Interface mutations in a nanobody designed against a Noviherbaspirillum CAP domain-containing protein

The target is a CAP domain-containing protein from Noviherbaspirillum, with the sequence: MMNRINAARASGRTCGTTWYGPAPALSWNAVLFNAAAAHSTDMAANNYFSHTGLNGSDPGQRITGAGYAWSAYGENIAAGQTSVQSVVDGWLNSPGHCANLMNPQLVDVGVSCVSSNTSNYPTYWTMDLARPR

The starting nanobody, which serves as the initial template, is: QLQLVESGGGLVQPGGSLRLSCEASGFTVSSYDMYWYRQAPGKQRELVAFINSRGNTGYADSVKGRFTISRDNAKNTVYLQMNSLRPEDTAIYYCAKVSVRGGTLDEYWGKGTPVTVSS

Co-folded model of the target and the binder:
């Protein structure tokens, strides 16, 4: 996961029609992982796929609630993908998701996958990225 | 060519009811996850209700017990029955088709229908 993300950041990348130059490597963050895990779990348990939680939360509110004081954030979600490579490549090939991955303002990342054989998709992925205050 | 047309919005008193309709063309509503979102002025768009392709339904905490989502496959239409309306339900309500493209979120939005709840 981290190696593939940071390889893309090190090289720079065009997301849609927008060039993003090389960016510093992201650092793994356990608090962002906890926020991501909670959202992936909620989507899988309740059979929905959205950045908005059923409690009305947006990603920034979830990151704050997990204990991370952010000045900037981004979130990518995915469903149905069963490998790290396919998830990361899927996000890199989507202009909006690619922009979050390549954003030089974001310095920390957490990613969580939840598997379920009873949900609408077999997997739910959440990536939360942030810059501290 | 995809199209989502919302209707049924309007002005209603607190405690009243409205039924919103979302008529789809260019795709079959039962084959996709269909969502209702709302956006009040100056606020972020929020999830209201969904009915997934398997027929499972769900609701935001703020509307649970008051709103009901349903679909009529013969009319290719999704409904939102809104009961016990409150002033805080005032928003533009959007129907959305939600799908996964390459593993990632893909959304198609209608133009919305305004709902005003005022005394």
């Amino acid at each position: 996961m981290m190696n593939r993300i940071n390889a893309a950041r090190a090289s720079g990348r065009t997301c849609g029609t927008t060039w993003y130059g090389p960016a510093p490597a992201l650092s793994w963050n356990a608090v962002l992982f906890n926020a991501a895990a909670a959202h992936s779990t909620d989507m899988a348990a309740n059979n929905y796929f959205s950045h908005t939680g059923l409690n009305g939360s947006d990603p920034g509110q979830r990151i704050t609630g997990a204990g991370y004081a952010w000045s900037a954030y981004g979130e990518n979600i995915a469903a149905g993908q069963t490998s790290v490579q396919s998830v990361v490549d899927g996000w890199l090939n989507s202009p909006g998701h690619c922009a979050n991955l390549m954003n030089p303002q974001l310095v920390d990342v957490g990613v969580s996958c939840v598997s379920s054989n009873t949900s609408n998709y077999p997997t739910y992925w959440t990536m939360d990225l942030a810059r501290p205050r | 060519q995809l199209q989502l047309v919302e209707s049924g919005g309007g002005l209603v008193q607190p405690g009243g009811s409205l039924r919103l309709s979302c008529e789809a063309s260019g795709f079959t509503v039962s084959s996709y996850d269909m969502y209702w979102y709302r956006q009040a002025p100056g606020k972020q768009r929020e999830l209201v209700a969904f009915i997934n392709s398997r027929g499972n339904t769900g609701y935001a905490d703020s509307v649970k017990g008051r709103f009901t989502i349903s679909r009529d496959n013969a009319k290719n239409t999704v409904y939102l029955q809104m009961n016990s309306l409150r002033p805080e339900d005032t928003a533009i309500y959007y129907c959305a088709k939600v799908s996964v493209r390459g593993g990632t979120l893909d959304e198609y939005w209608g133009k919305g229908t305004p709902v005003t709840v005022s005394s």

Nothing here is measured in a laboratory; every structure and every ranking is a computed prediction.

The first mutant is D33E+R54K+T104I. In the binder, D33 of CDR1 hydrogen-bonds to target N120, R54 of CDR2 bonds to the target's S119 backbone and rests on N120, and T104 of CDR3 lies against target G90, W91 and H97. The mutant ranks far worse than the template. No reliable binding pose is predicted, and the three effects cannot be separated.

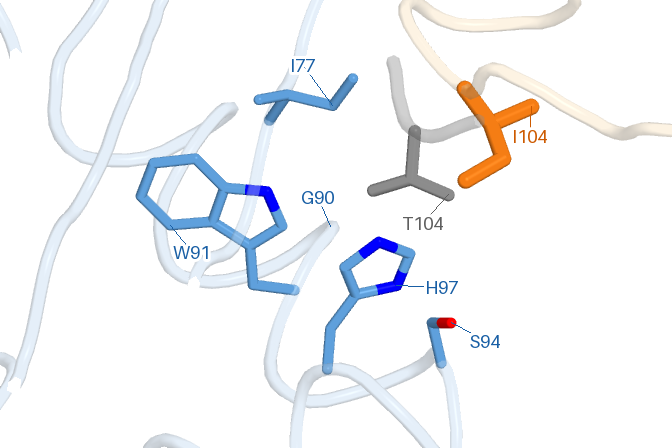
T104I overlaid on the template pose near target I77, G90, W91, S94 and H97, with the old side chain gray, the new one orange and target residues blue. Here and below, any dashes link polar atoms that lie close in one sampled model; some don't hold up in repeat predictions, and the text doesn't count them.

D33G removes the carboxylate that bonds to target N120. It ranks far worse, and the nanobody's placement becomes uncertain. The polar contact probably matters, although glycine may also loosen CDR1.

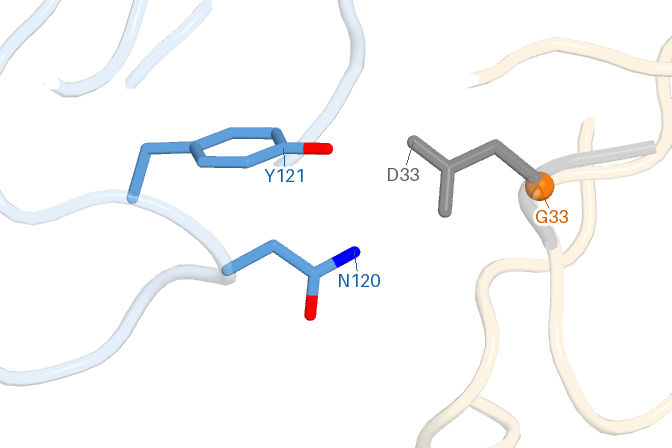
D33G beside target N120 and Y121.

F50L+N52D+V98A alters two CDR2 residues, F50 against target N47 and Y48 and N52 against target N120, along with V98 of CDR3, which grazes target F49. This combination ranks far worse and yields no dependable pose. Leucine may cover the target tyrosine less well than a ring does, or the new aspartate may repel binder D33, but neither mutation is tested alone.

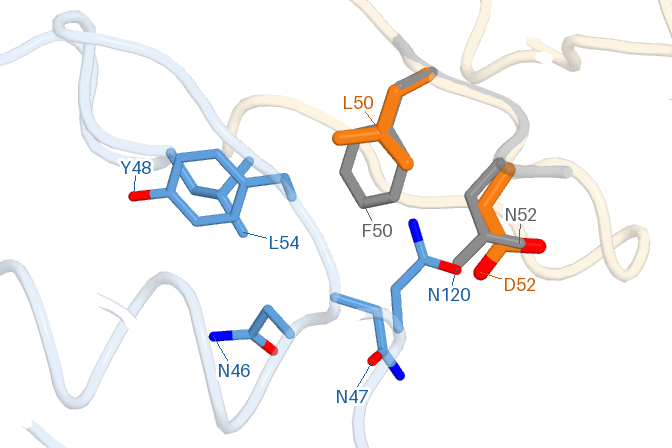
F50L+N52D on the template pose, with target N46, N47, Y48, L54 and N120.

V98W+G103Y+L105M is confined to CDR3, where V98 brushes target F49, G103 shares a backbone hydrogen bond with target A79, and L105 sits against target F49 and I77. The ranking is far worse than the template's. The complex has no clear predicted arrangement, perhaps because two added aromatic side chains crowd the loop.

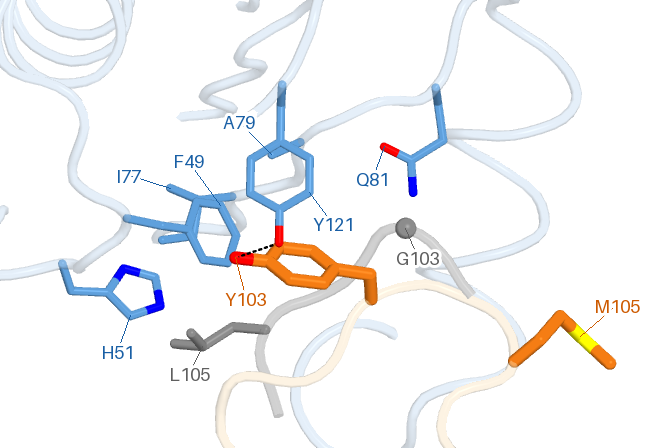
G103Y+L105M among target F49, H51, I77, A79, Q81 and Y121.

R54T puts a short, branched residue in place of the arginine that reaches target S119 and N120. It ranks far worse. With no trustworthy pose to inspect, the cause could be the lost reach or a poor fit of threonine's branching to this CDR2 loop.

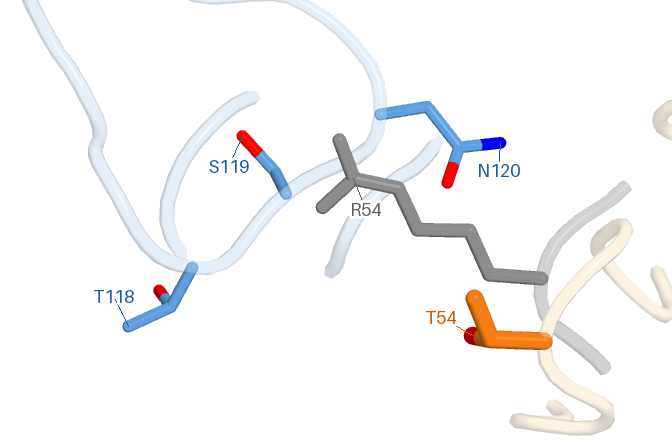
R54T next to target T118, S119 and N120.

R54N+V100P+T104F replaces the same arginine and two CDR3 residues: V100, which contacts target F49 and Y121, and T104, which contacts target G90, W91 and H97. The mutant ranks better and becomes the template. N54 only skims target N120, P100 stays against target Y121, and F104 adds target A78 to the threonine's contacts. New hydrogen bonds join binder D33 to target Y121 and binder N52 to the target's N47 backbone. The arginine's bond is therefore dispensable in this setting. Proline may steady CDR3, though no single mutation can be credited.

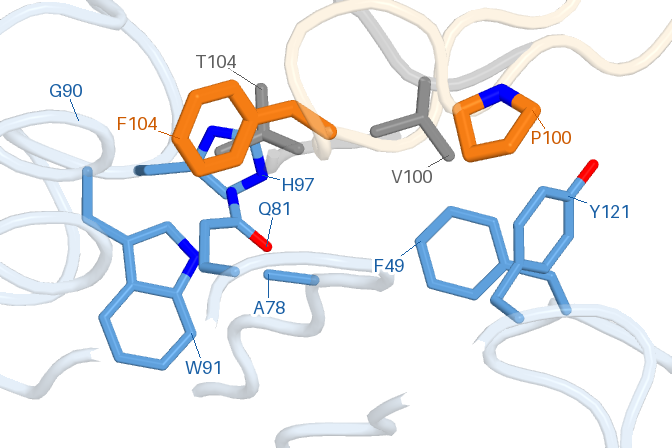
V100P+T104F with target F49, A78, Q81, G90, W91, H97 and Y121.

On the new template, V98F enlarges a residue that only just reaches target F49. The result ranks far worse and lacks a reliable pose. Although a ring could in principle stack on the target phenylalanine, there may be no room for one at the base of CDR3.

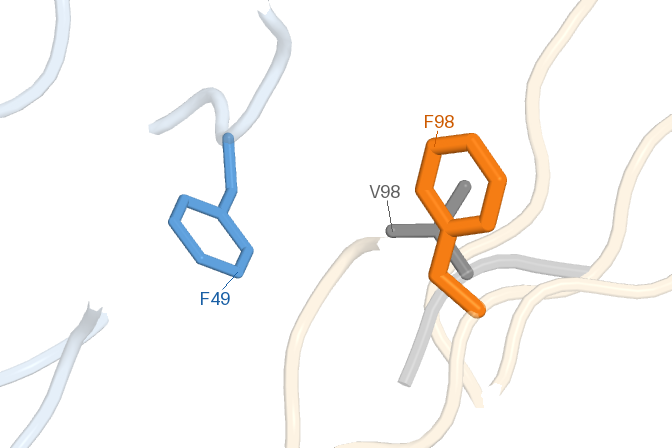
V98F placed on the template pose near target F49.

Y35L+F104S+L105F spans CDR1 and CDR3. Y35 leans on target Y48 and bonds to the target's F49 backbone, F104 covers target A78, G90, W91 and H97, and L105 meets target F49 and I77. Together the mutations rank far worse, leaving the pose unresolved. One possible cause is that leucine at 35 supplies neither the tyrosine's ring nor its hydroxyl.

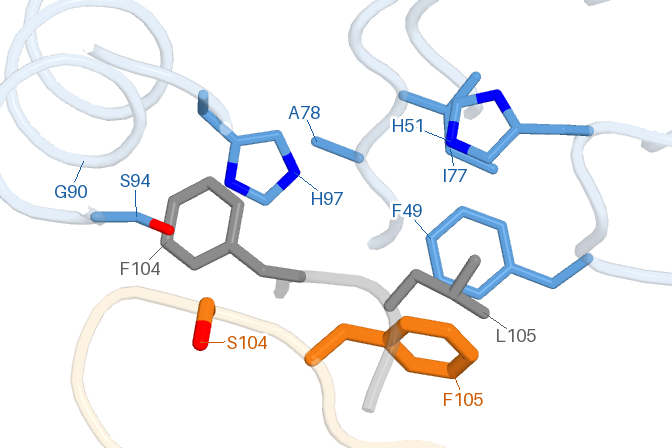
F104S+L105F on the template pose, with target F49, H51, I77, A78, G90, S94 and H97.

N52Q+G103F+L105M lengthens the amide that contacts target N47 and N120, adds a ring to the glycine paired with target A79, and replaces the leucine on target F49 and I77. It ranks far worse than the template. No convincing pose emerges; bulk at binder position 103 is a plausible cause, but the other two mutations may contribute.

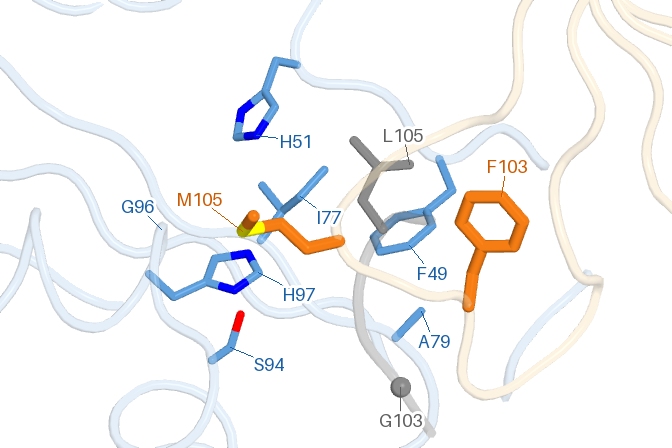
G103F+L105M on the template pose, near target F49, H51, I77, A79, S94, G96 and H97.

G103A adds just a methyl group to the residue whose backbone pairs with target A79. The mutant ranks far worse. Its backbone bond survives, while binder Y35 loses contact with target Y48. These contacts do not readily explain so large a drop, though the methyl may shift how the nanobody sits against the target strand.

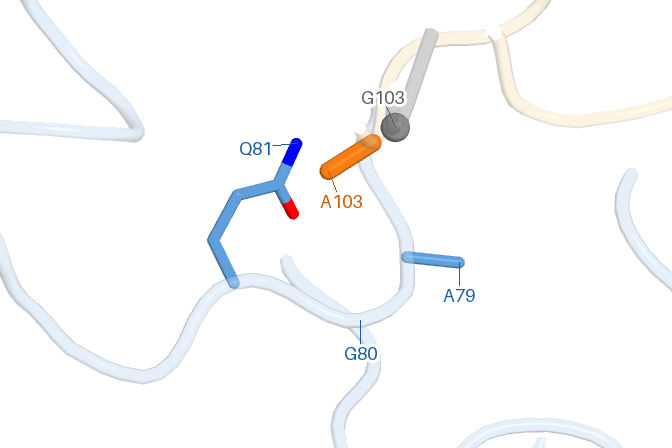
G103A alongside target A79, G80 and Q81.

F104T restores the starting residue where phenylalanine touches target A78, G90, W91 and H97. This mutant ranks better and is carried forward as the template. T104 contacts only target G90 and W91, so wider coverage is not necessarily an advantage; a small, partly polar side chain may fit this helical surface more easily. The earlier gain thus appears to come from R54N, V100P or both.

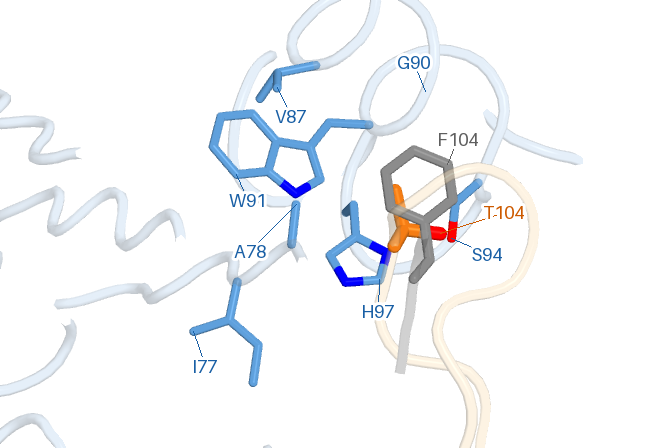
F104T facing target I77, A78, V87, G90, W91, S94 and H97.

In Y35H+N56S+Y59H, the main contact residue is Y35, which lies against target Y48 and F49 and bonds to the latter's backbone. In CDR2, N56 and Y59 lightly touch target N47 and L54, respectively. The ranking is far worse. H35 scarcely reaches target F49 and S50, S56 bonds to target N47, and H59 remains marginal. Binder L47 parts from target L54, and binder P100 from target F49 and A79, while the backbones of G102 and L105 gain bonds to target Y121 and I77, respectively. The added bonds seem not to offset the lost packing, with Y35H the likeliest, though unproven, cause.

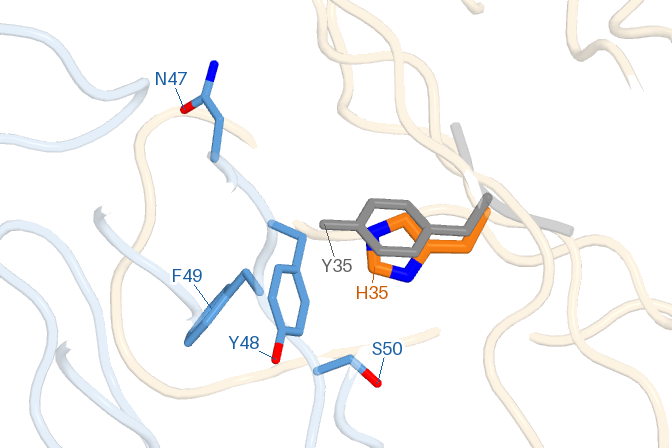
Y35H beside target N47, Y48, F49 and S50.

P100G+G103E+L105I changes the proline on target F49, A79 and Y121, the glycine bonded to target A79, and the leucine on target F49 and I77. It ranks far worse, with no dependable placement. A more flexible loop and a charged side chain beside the target strand could both play a part.

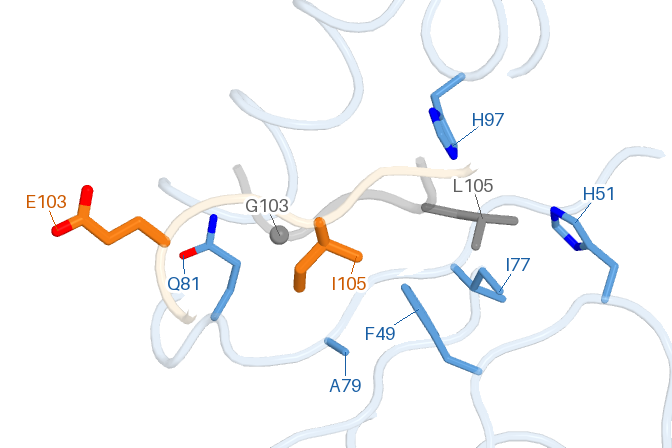
G103E+L105I on the template pose, with target F49, H51, I77, A79, Q81 and H97.

G103I introduces a branched hydrophobic side chain at the backbone link to target A79. Relative to the template it ranks far worse, and its pose is uncertain. Taken with G103A, this suggests that the position needs glycine's small size or backbone freedom.

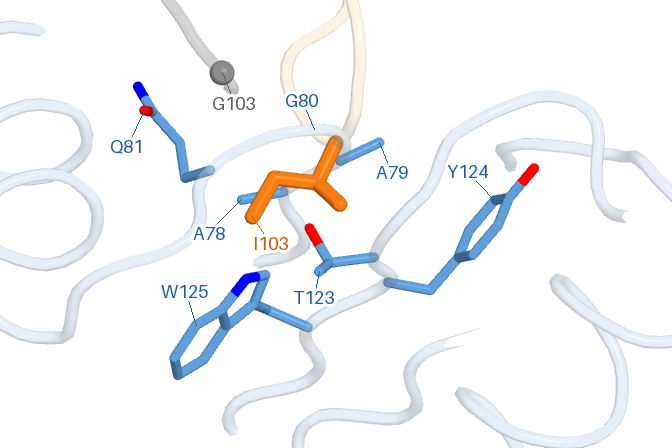
G103I on the template pose, near target A78, A79, G80, Q81, T123, Y124 and W125.

F50I+G102S+T104H replaces the ring on target N47 and Y48, the CDR3 glycine whose backbone bonds to target Q81, and the threonine on target G90 and W91. This set ranks far worse and gives no reliable pose. Lost aromatic packing or a crowded CDR3 could be responsible, but the effects are not separable.

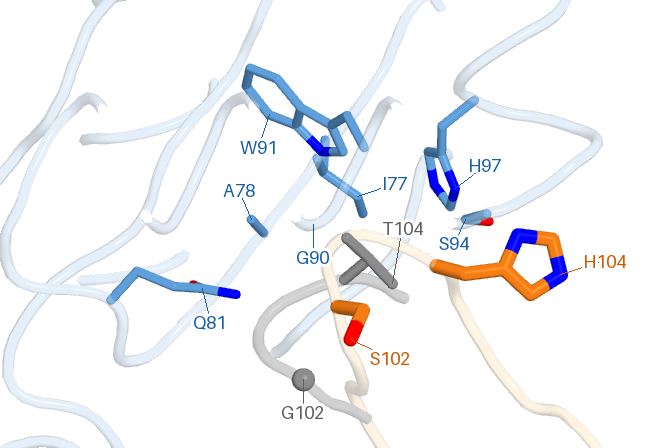
G102S+T104H with target I77, A78, Q81, G90, W91, S94 and H97.

The best design overall is the starting nanobody with R54N+V100P. It ranks far better than the start, and its interface is predicted with confidence. Its sequence is: QLQLVESGGGLVQPGGSLRLSCEASGFTVSSYDMYWYRQAPGKQRELVAFINSNGNTGYADSVKGRFTISRDNAKNTVYLQMNSLRPEDTAIYYCAKVSPRGGTLDEYWGKGTPVTVSS

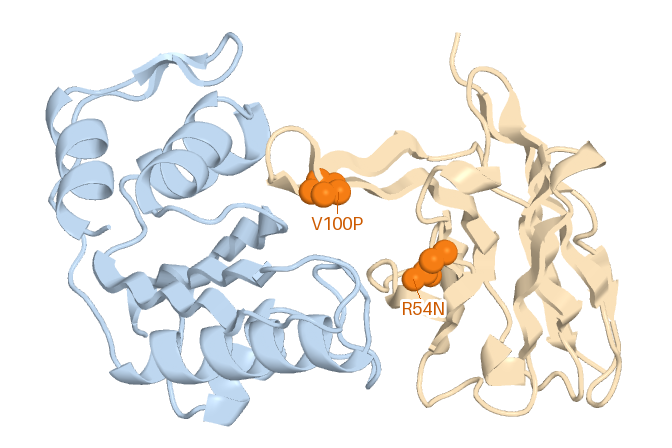
The final complex, with the target pale blue, the binder pale orange and the side chains of R54N+V100P as orange spheres.

The predictions favor a binder that surrounds target Y48 and F49 with aromatic and aliphatic side chains, here Y35, L47, F50, P100 and L105, with Y35 also bonding to the target backbone. They favor short polar residues nearby: D33 bonds to target N120 and Y121, and N52 to the target's N47 backbone. Asparagine at 54 and proline at 100 are supported as a pair. Binder framework residues Y37, Q44 and D61 meet target S50, D58 and L54, respectively, but their importance is untested.

Along the target strand around A79, the predictions favor a slim CDR3 that bonds through its backbone, using G102 and especially G103, followed by threonine in preference to phenylalanine at 104. The clearest things to avoid in the binder are a side chain at 103, an aromatic ring at 98, glycine at 33 and threonine at 54. Replacing Y35, F50, N52, G102 or L105 also looks unfavorable, although that evidence comes only from combined mutations.